Shaping a nanobody against a YgiT-type zinc finger protein

How does a binder cover greasy side chains without stranding the polar groups between them? That is the problem posed by this site on a YgiT-type zinc finger domain protein from Paenibacillus. Burying its aromatic and aliphatic residues is favorable, but polar neighbors that lose their water need new partners.

The target sequence is: MSSQCDRCKKEIIHMTTTSERPFNGGTLIVTDVPVTKCDCEEDVPLADSALMAGYARMLTTHNIVGNVTVSLKDIAKNFSLQDFLPRNAAL

The starting binder is a 117-residue nanobody: QWQLVESGGGLVQAGGSLRLSCTASGFTSDILYFGWYRQTAGNEREWVAFIFNSSIKHYADSVKGRFTISRDNAKNTVYLQMNSLKPEDTAVYYCAARASDEGELSWGQGTPVTVSS

Folding the sequences together gives this model.
Amino acid sequence: MSSQCDRCKKEIIHMTTTSERPFNGGTLIVTDVPVTKCDCEEDVPLADSALMAGYARMLTTHNIVGNVTVSLKDIAKNFSLQDFLPRNAAL
Amino acid sequence: QWQLVESGGGLVQAGGSLRLSCTASGFTSDILYFGWYRQTAGNEREWVAFIFNSSIKHYADSVKGRFTISRDNAKNTVYLQMNSLKPEDTAVYYCAARASDEGELSWGQGTPVTVSS
């Protein structure tokens, strides 16, 4: 359901976009990234941003090289945020 | 505790094909991803291909269109089909894997591949 942005009072639009971000070996291209947009801002859900950042870090850690394309849906289906975090001491 | 065992390496003529296999045993959780790397004498190990759960695959530019990675989750086995082999593909090929409950890659012992001209 669309609603108005609290800030600019315009309609909030729900769409998808392609996000590009660097990693050490190249560029990660993530397709089908959900975004909400109005005249004053564009937002990606925090959990989705964290998944994309974690995937980019994983590519760097494993010395993957080049432009890497993957859908956000595929990342979310195969990974949780825990999969990208360093192991902490046992709780 | 757990092992990766590669097989399928050998000597092949340029233009030929080989299929590498790597079987994981002793894992206590699902294997999150497999990768293939290769190394020539005097050089650093280089990444070749990477696969998650059969649905996400990535390839180094030098092998795109010639190599295909796949996995059989029931057998905890990853494959690398290498077609149109060139002498520059000569290397020791290493399998790598990460289980979902681990933070690091585990490595096989390597399988040598020699492509003669």

Numbering is sequential along each chain and follows no antibody scheme. All structures and effects on binding come from a computer model, not from measurement. Each mutant is made from the incumbent, the best design so far, and compared with it.

Does Y33I+L105I help or harm predicted binding? The binder's Tyr33, in CDR1, lies against target Met58 and His62 and hydrogen-bonds to the histidine, which Leu105 in CDR3 also touches. The pair harms it. Ile33 keeps both neighbors but loses the hydrogen bond, while Ile105 touches target Thr61 and His62. The missing hydroxyl may be responsible, though neither replacement is tested alone.

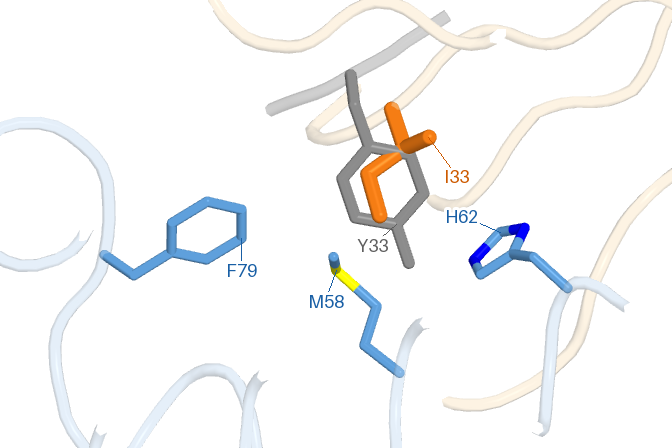
Y33I is shown with the old side chain gray, the new one orange, and target Met58, His62 and Phe79 blue. Only one of the repeated predictions is pictured each time, with dashes for its possible hydrogen bonds; some don't hold up in repeat predictions, and the text doesn't count them.

Is the H58Y mutant predicted to bind more strongly than the incumbent? His58, in the binder's CDR2, hydrogen-bonds to target Tyr55 and rests on Val68. No, it is predicted to be far weaker. The model finds no reliable arrangement for the complex, so new contacts cannot be read. Tyrosine may be too long to stand in for histidine.

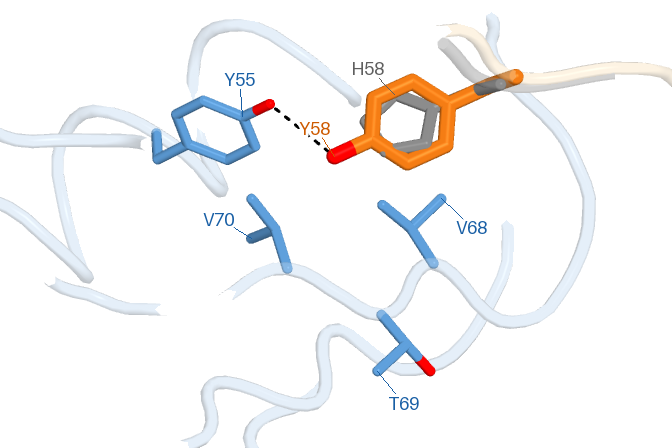
H58Y is shown beside target Tyr55, Val68, Thr69 and Val70.

If the incumbent acquires T28S, at a CDR1 position with no lasting target contact, which way would binding move? Probably nowhere, as the prediction stays flat. Ser28 makes no lasting contact either, so the lost methyl group seems irrelevant to the interface. Thr28 stays.

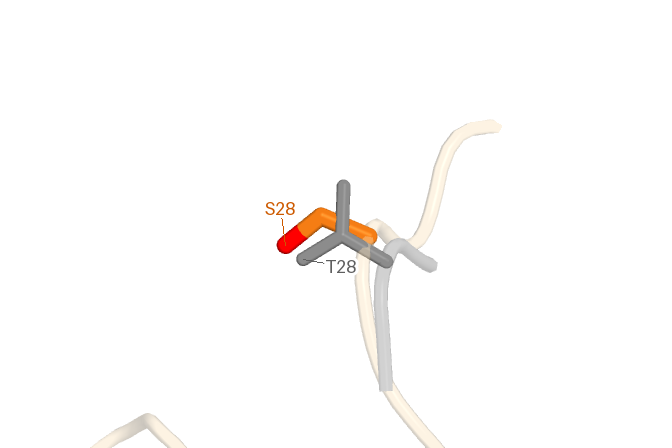
T28S is shown with no target residue near enough to draw.

Is the target expected to be held less tightly after N53L? The binder's Asn53, in CDR2, touches target Asn78 and hydrogen-bonds to it. Yes, less tightly in the model, which cannot place this mutant with confidence. Leucine is close to asparagine in size but has no amide, so a lost polar pairing is a plausible cause.

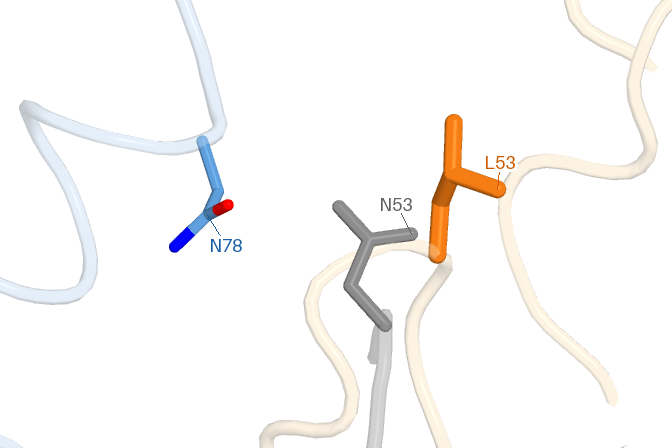
N53L is shown next to target Asn78.

Would H58W, replacing the binder histidine that meets target Tyr55 and Val68, bind better or worse in the model? Far worse than the incumbent. No trustworthy bound structure emerges. With both tyrosine and tryptophan failing, the position appears to need histidine's compact ring, its hydrogen-bonding geometry, or both.

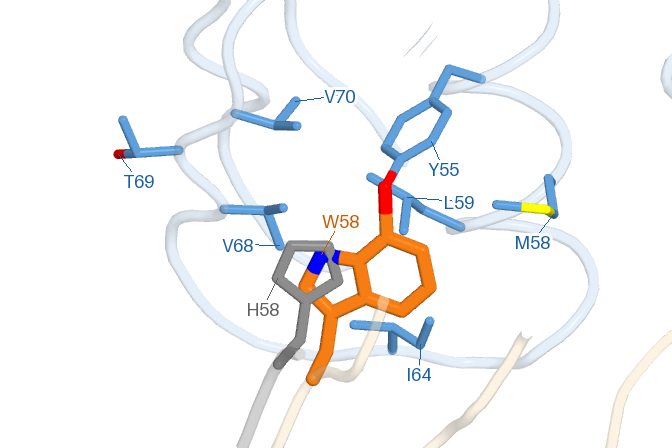
H58W is shown among target residues including Tyr55, Ile64 and Val68.

What happens to computed affinity when D101G+G103D enters CDR3? The binder's Asp101 hydrogen-bonds through its backbone to target Arg87, which Gly103 only grazes. Computed affinity rises, and this mutant becomes the incumbent. Asp103 lies against Arg87 and hydrogen-bonds to its backbone, while Gly101 hardly reaches it, and binder Leu32 loses contact with target Phe79. The acid may be better placed at its new position, or glycine may relax the loop; the two effects cannot be separated.

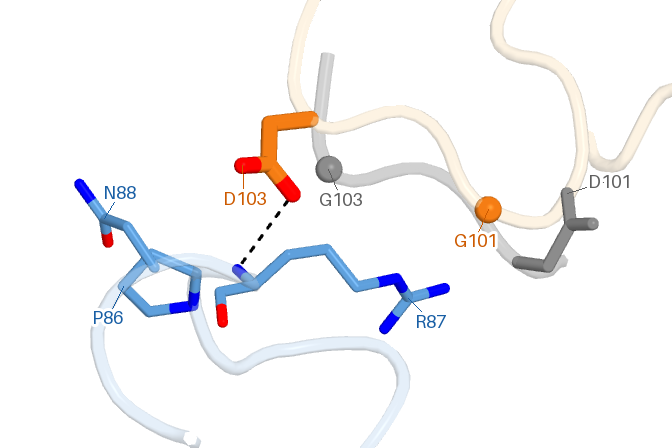
D101G+G103D is shown with target Pro86, Arg87 and Asn88.

Does F50L+S55R help or harm modelled binding? In the binder's CDR2, Phe50 sits against target Met58 and Ile64, and Ser55 brushes Asp74 and Asn78. It harms. Leu50 keeps only Ile64, and Arg55 forms a salt bridge with Asp74. Either reduced packing or the bulk of arginine could outweigh that new charge pair.

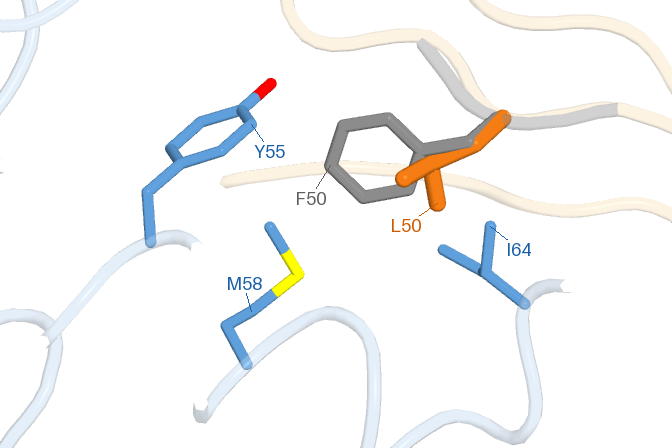
F50L is shown against target Tyr55, Met58 and Ile64.

Is D103P a stronger binder in the prediction, given that the binder's Asp103 touches target Arg87 and bonds to its backbone? No, it is about equivalent, and Asp103 stays. Pro103 still leans on Arg87 without the hydrogen bond, which suggests that neither that bond nor the negative charge is essential.

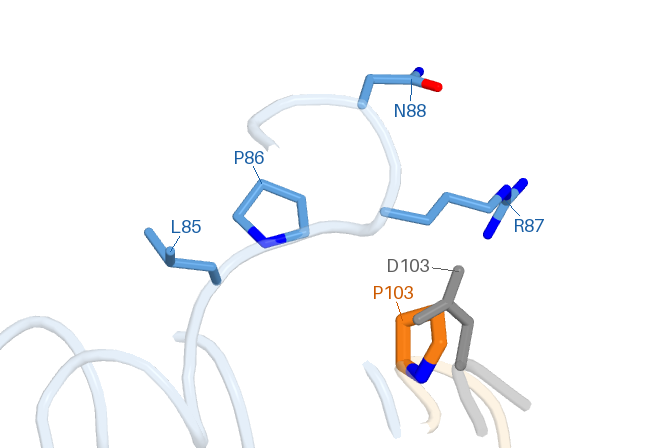
D103P is shown alongside target Leu85, Pro86, Arg87 and Asn88.

Suppose the incumbent takes on F52I, where its CDR2 phenylalanine contacts target Asn78 and Phe79: where would predicted binding go? Upward, most likely, and the replacement is carried forward. Ile52 keeps both contacts and adds target Met58, while binder Leu32 regains Phe79. A smaller, branched side chain probably fits this hydrophobic patch better than a flat ring.

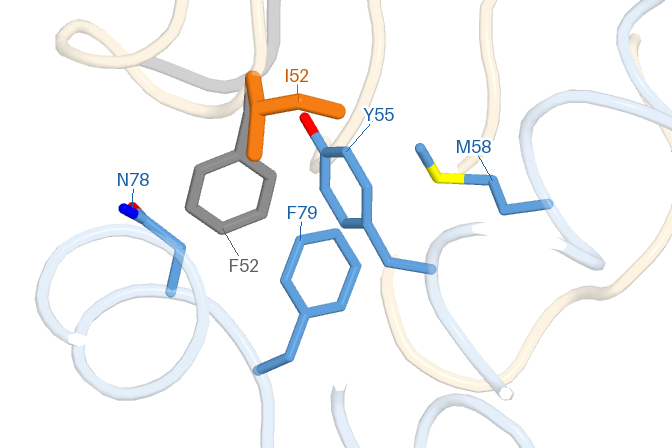
F52I is shown amid target Tyr55, Met58, Asn78 and Phe79.

Will the modelled grip loosen after F50L alone? The binder's Phe50 now rests on target Leu59 and Ile64. No, it is predicted to be about equally tight, and Phe50 stays. Leu50 only skims Met58 and Ile64. Binder Tyr33 gains contacts with target Met58, His62 and Phe79, perhaps compensating, while binder Leu32 and Ile52 lose some packing. This casts suspicion on S55R in the earlier pair, although the incumbent has since changed.

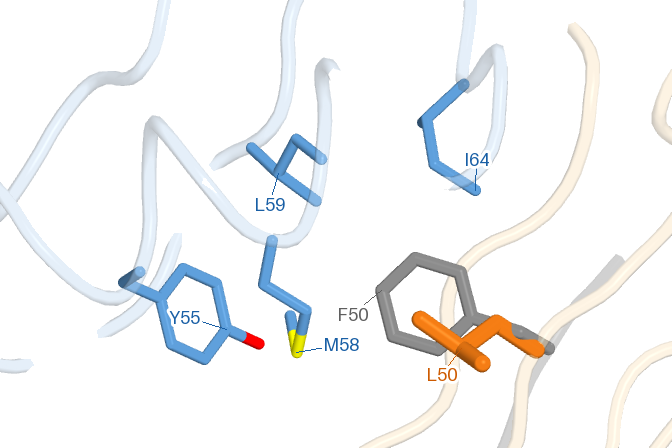
F50L is shown with target Tyr55, Met58, Leu59 and Ile64.

How does predicted affinity respond to E102D, which shortens a CDR3 glutamate that scarcely reaches target Arg87? It holds steady, and the replacement is not kept. Asp102 forms a salt bridge with Arg87, but the attraction may only repay the cost of taking water away from the two charges.

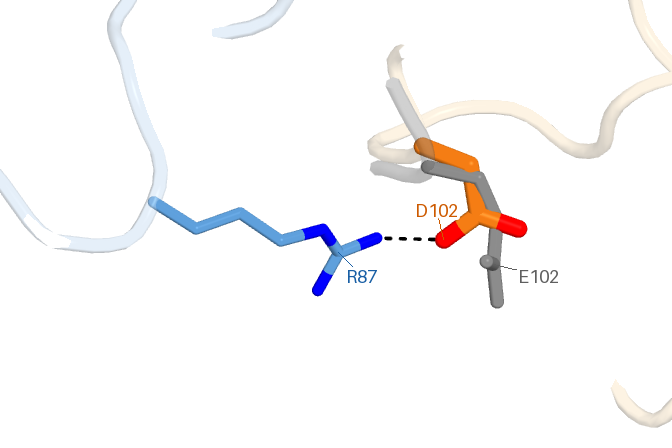
E102D is shown near target Arg87.

Does F50Y, adding a hydroxyl to the binder ring that covers target Leu59 and Ile64, help or harm computed binding? Neither, really, so the incumbent stands. Tyr50 keeps that packing and hydrogen-bonds to target Tyr55. Binder Ile52 also reaches Tyr55, and His58 bonds to the backbone of target Thr69. The contacts do not explain why these additions bring no gain.

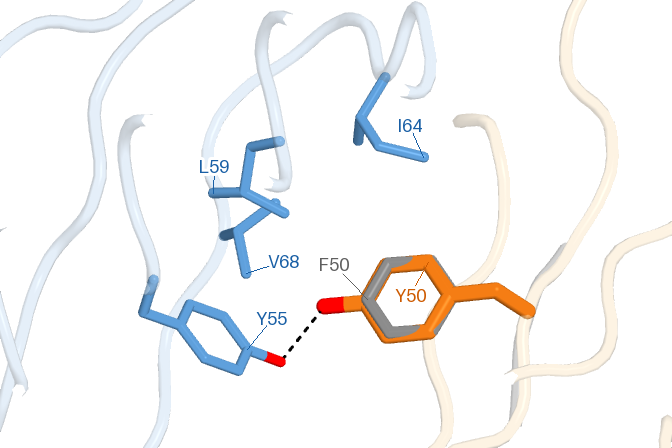
F50Y is shown beside target Tyr55, Leu59, Ile64 and Val68.

Is S55R+S100N expected to bind more strongly than the incumbent? The binder's Ser55 now hydrogen-bonds to target Asn78, and Ser100 in CDR3 grazes Asp83. No, it is expected to be weaker. Asn100 has no stable contact, and Arg55 trades the Asn78 bond for packing and a salt bridge with target Asp74, close to the positive Lys77. Both mutants carrying Arg55 fare worse, perhaps through its bulk or charge repulsion, but neither isolates it.

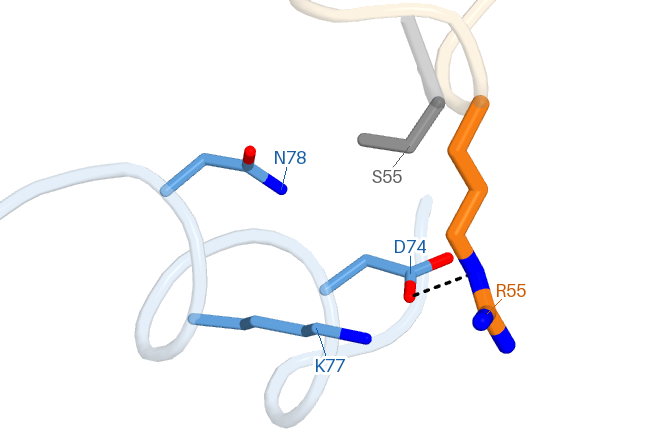
S55R is shown with target Asp74, Lys77 and Asn78.

Were the incumbent to acquire F50V+R98E, which way would modelled binding move? Its Phe50 covers target Leu59 and Ile64, while Arg98 in CDR3 lightly touches Met58, His62 and Asp83. Probably nowhere, and the pair is set aside. Val50 just reaches Ile64, and Glu98 hydrogen-bonds to His62. Both replacements may be harmless, or a loss and a gain may cancel.

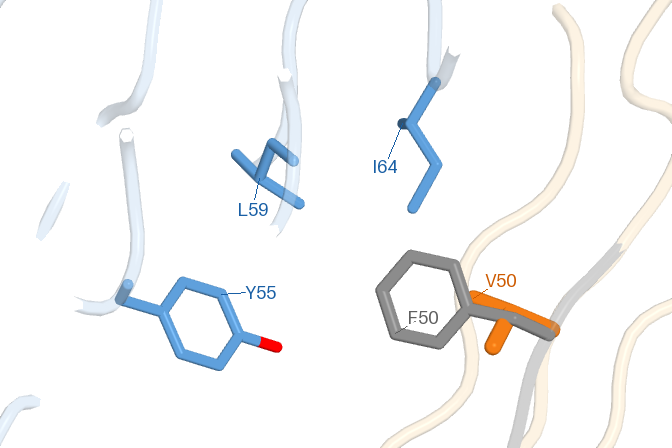
F50V is shown facing target Tyr55, Leu59 and Ile64.

Is the target predicted to be bound less tightly after L32F, which replaces the CDR1 leucine lying on target Phe79? No, more tightly, and this mutant becomes the incumbent. Phe32 has the same partner, so the gain probably comes from the quality of the contact, with a broad aromatic ring now meeting another ring.

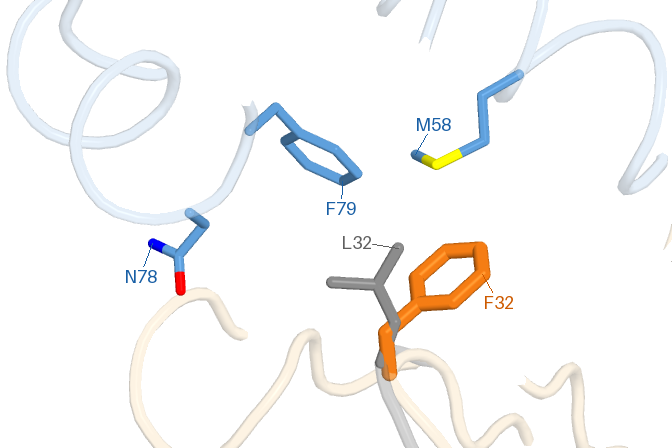
L32F is shown near target Met58, Asn78 and Phe79.

Would I56S+G101E bind better or worse in the model? The binder's Ile56, in CDR2, nestles against target Val70, Asp74 and Asn78, and the Gly101 backbone now hydrogen-bonds to Arg87. The prediction is far worse. Ser56 exchanges its packing for a hydrogen bond to Asp74, Glu101 hardly meets Arg87, and binder Ser55 loses its bond to Asn78. Losing isoleucine's hydrophobic bulk is a likely cause, though the CDR3 replacement may share the blame.

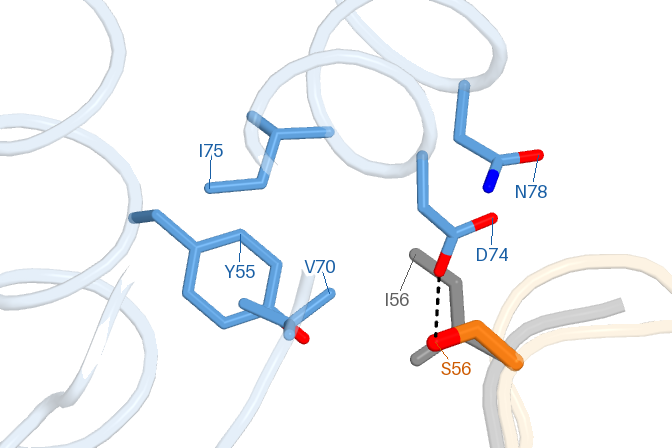
I56S is shown among target residues including Val70, Asp74 and Asn78.

What happens to computed affinity when N53G removes a binder amide that hydrogen-bonds to target Asn78? It falls. Gly53 makes only faint contact, and nearby Ser55 loses its own bond to Asn78. Taken with the leucine result, this suggests that the amide matters, both as a partner for Asn78 and perhaps as a brace for CDR2.

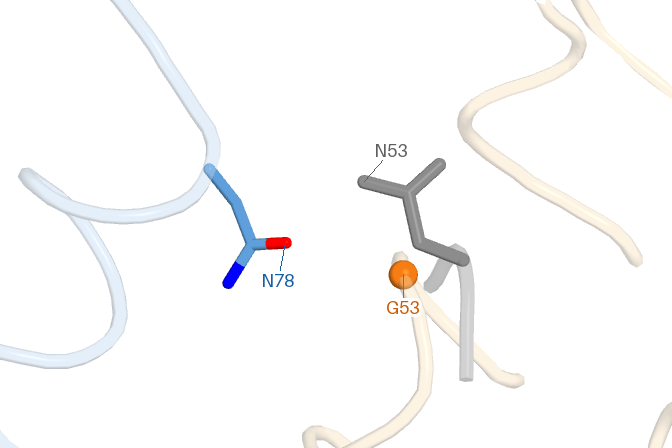
N53G is shown opposite target Asn78.

Does R98T help or harm predicted binding, now that the incumbent's Arg98 hydrogen-bonds to target His62? It harms, and Arg98 stays. Thr98 also bonds to His62, so the contacts offer no explanation. Since glutamate is tolerated here in an earlier pair, length or flexibility may matter more than charge.

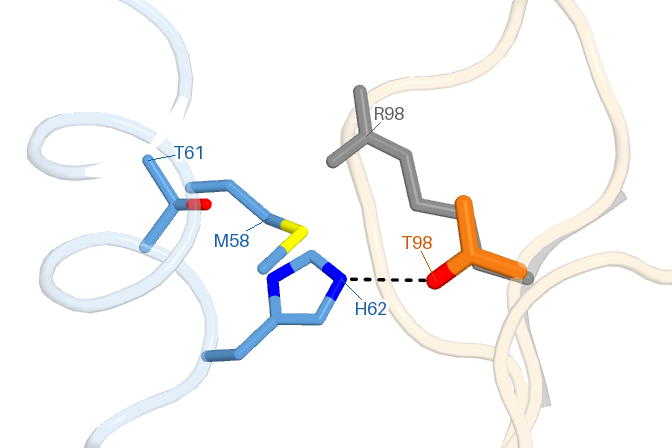
R98T is shown with target Met58, Thr61 and His62.

Which design comes out best overall? It carries L32F+F52I+D101G+G103D, has a confidently modelled interface, and is predicted to bind far better than the starting nanobody.

Its sequence is: QWQLVESGGGLVQAGGSLRLSCTASGFTSDIFYFGWYRQTAGNEREWVAFIINSSIKHYADSVKGRFTISRDNAKNTVYLQMNSLKPEDTAVYYCAARASGEDELSWGQGTPVTVSS

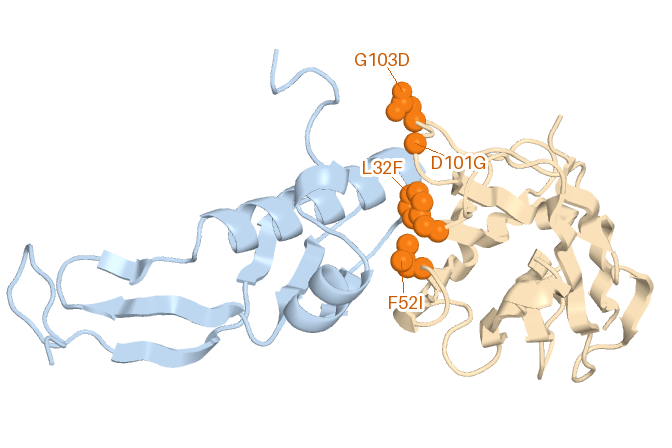
The whole final complex is shown with the target pale blue, the binder pale orange, and the side chains that differ from the start as orange spheres.

What, then, does this target want from a binder? The predictions favor hydrophobic side chains matched in shape to their partners: an aromatic ring at binder position 32 against target Phe79, and a branched aliphatic at 52 against Met58, Asn78 and Phe79. Ile56, over target Val70 and Asp74, is probably worth keeping too. Position 50, beside target Ile64, is more forgiving and accepts leucine or tyrosine in place of phenylalanine.

Among polar residues, the predictions favor the binder's compact His58 beside target Val68, and Asn53, probably with Ser55, hydrogen-bonding to target Asn78. The binder's Tyr33, Arg98 and Leu105 are best left around target His62. Framework Tyr37 and Trp47 also meet the target, at His62 and Ile64, but are untested. Near target Arg87, the binder does better with Gly101 and Asp103 together, although proline serves about as well at 103.

The predictions argue against larger rings at binder position 58, losing the amide at 53 and threonine at 98, and less certainly against arginine at 55 or serine at 56. They also caution against judging a replacement by a new hydrogen bond or salt bridge, since several mutants gain one with no improvement in predicted binding.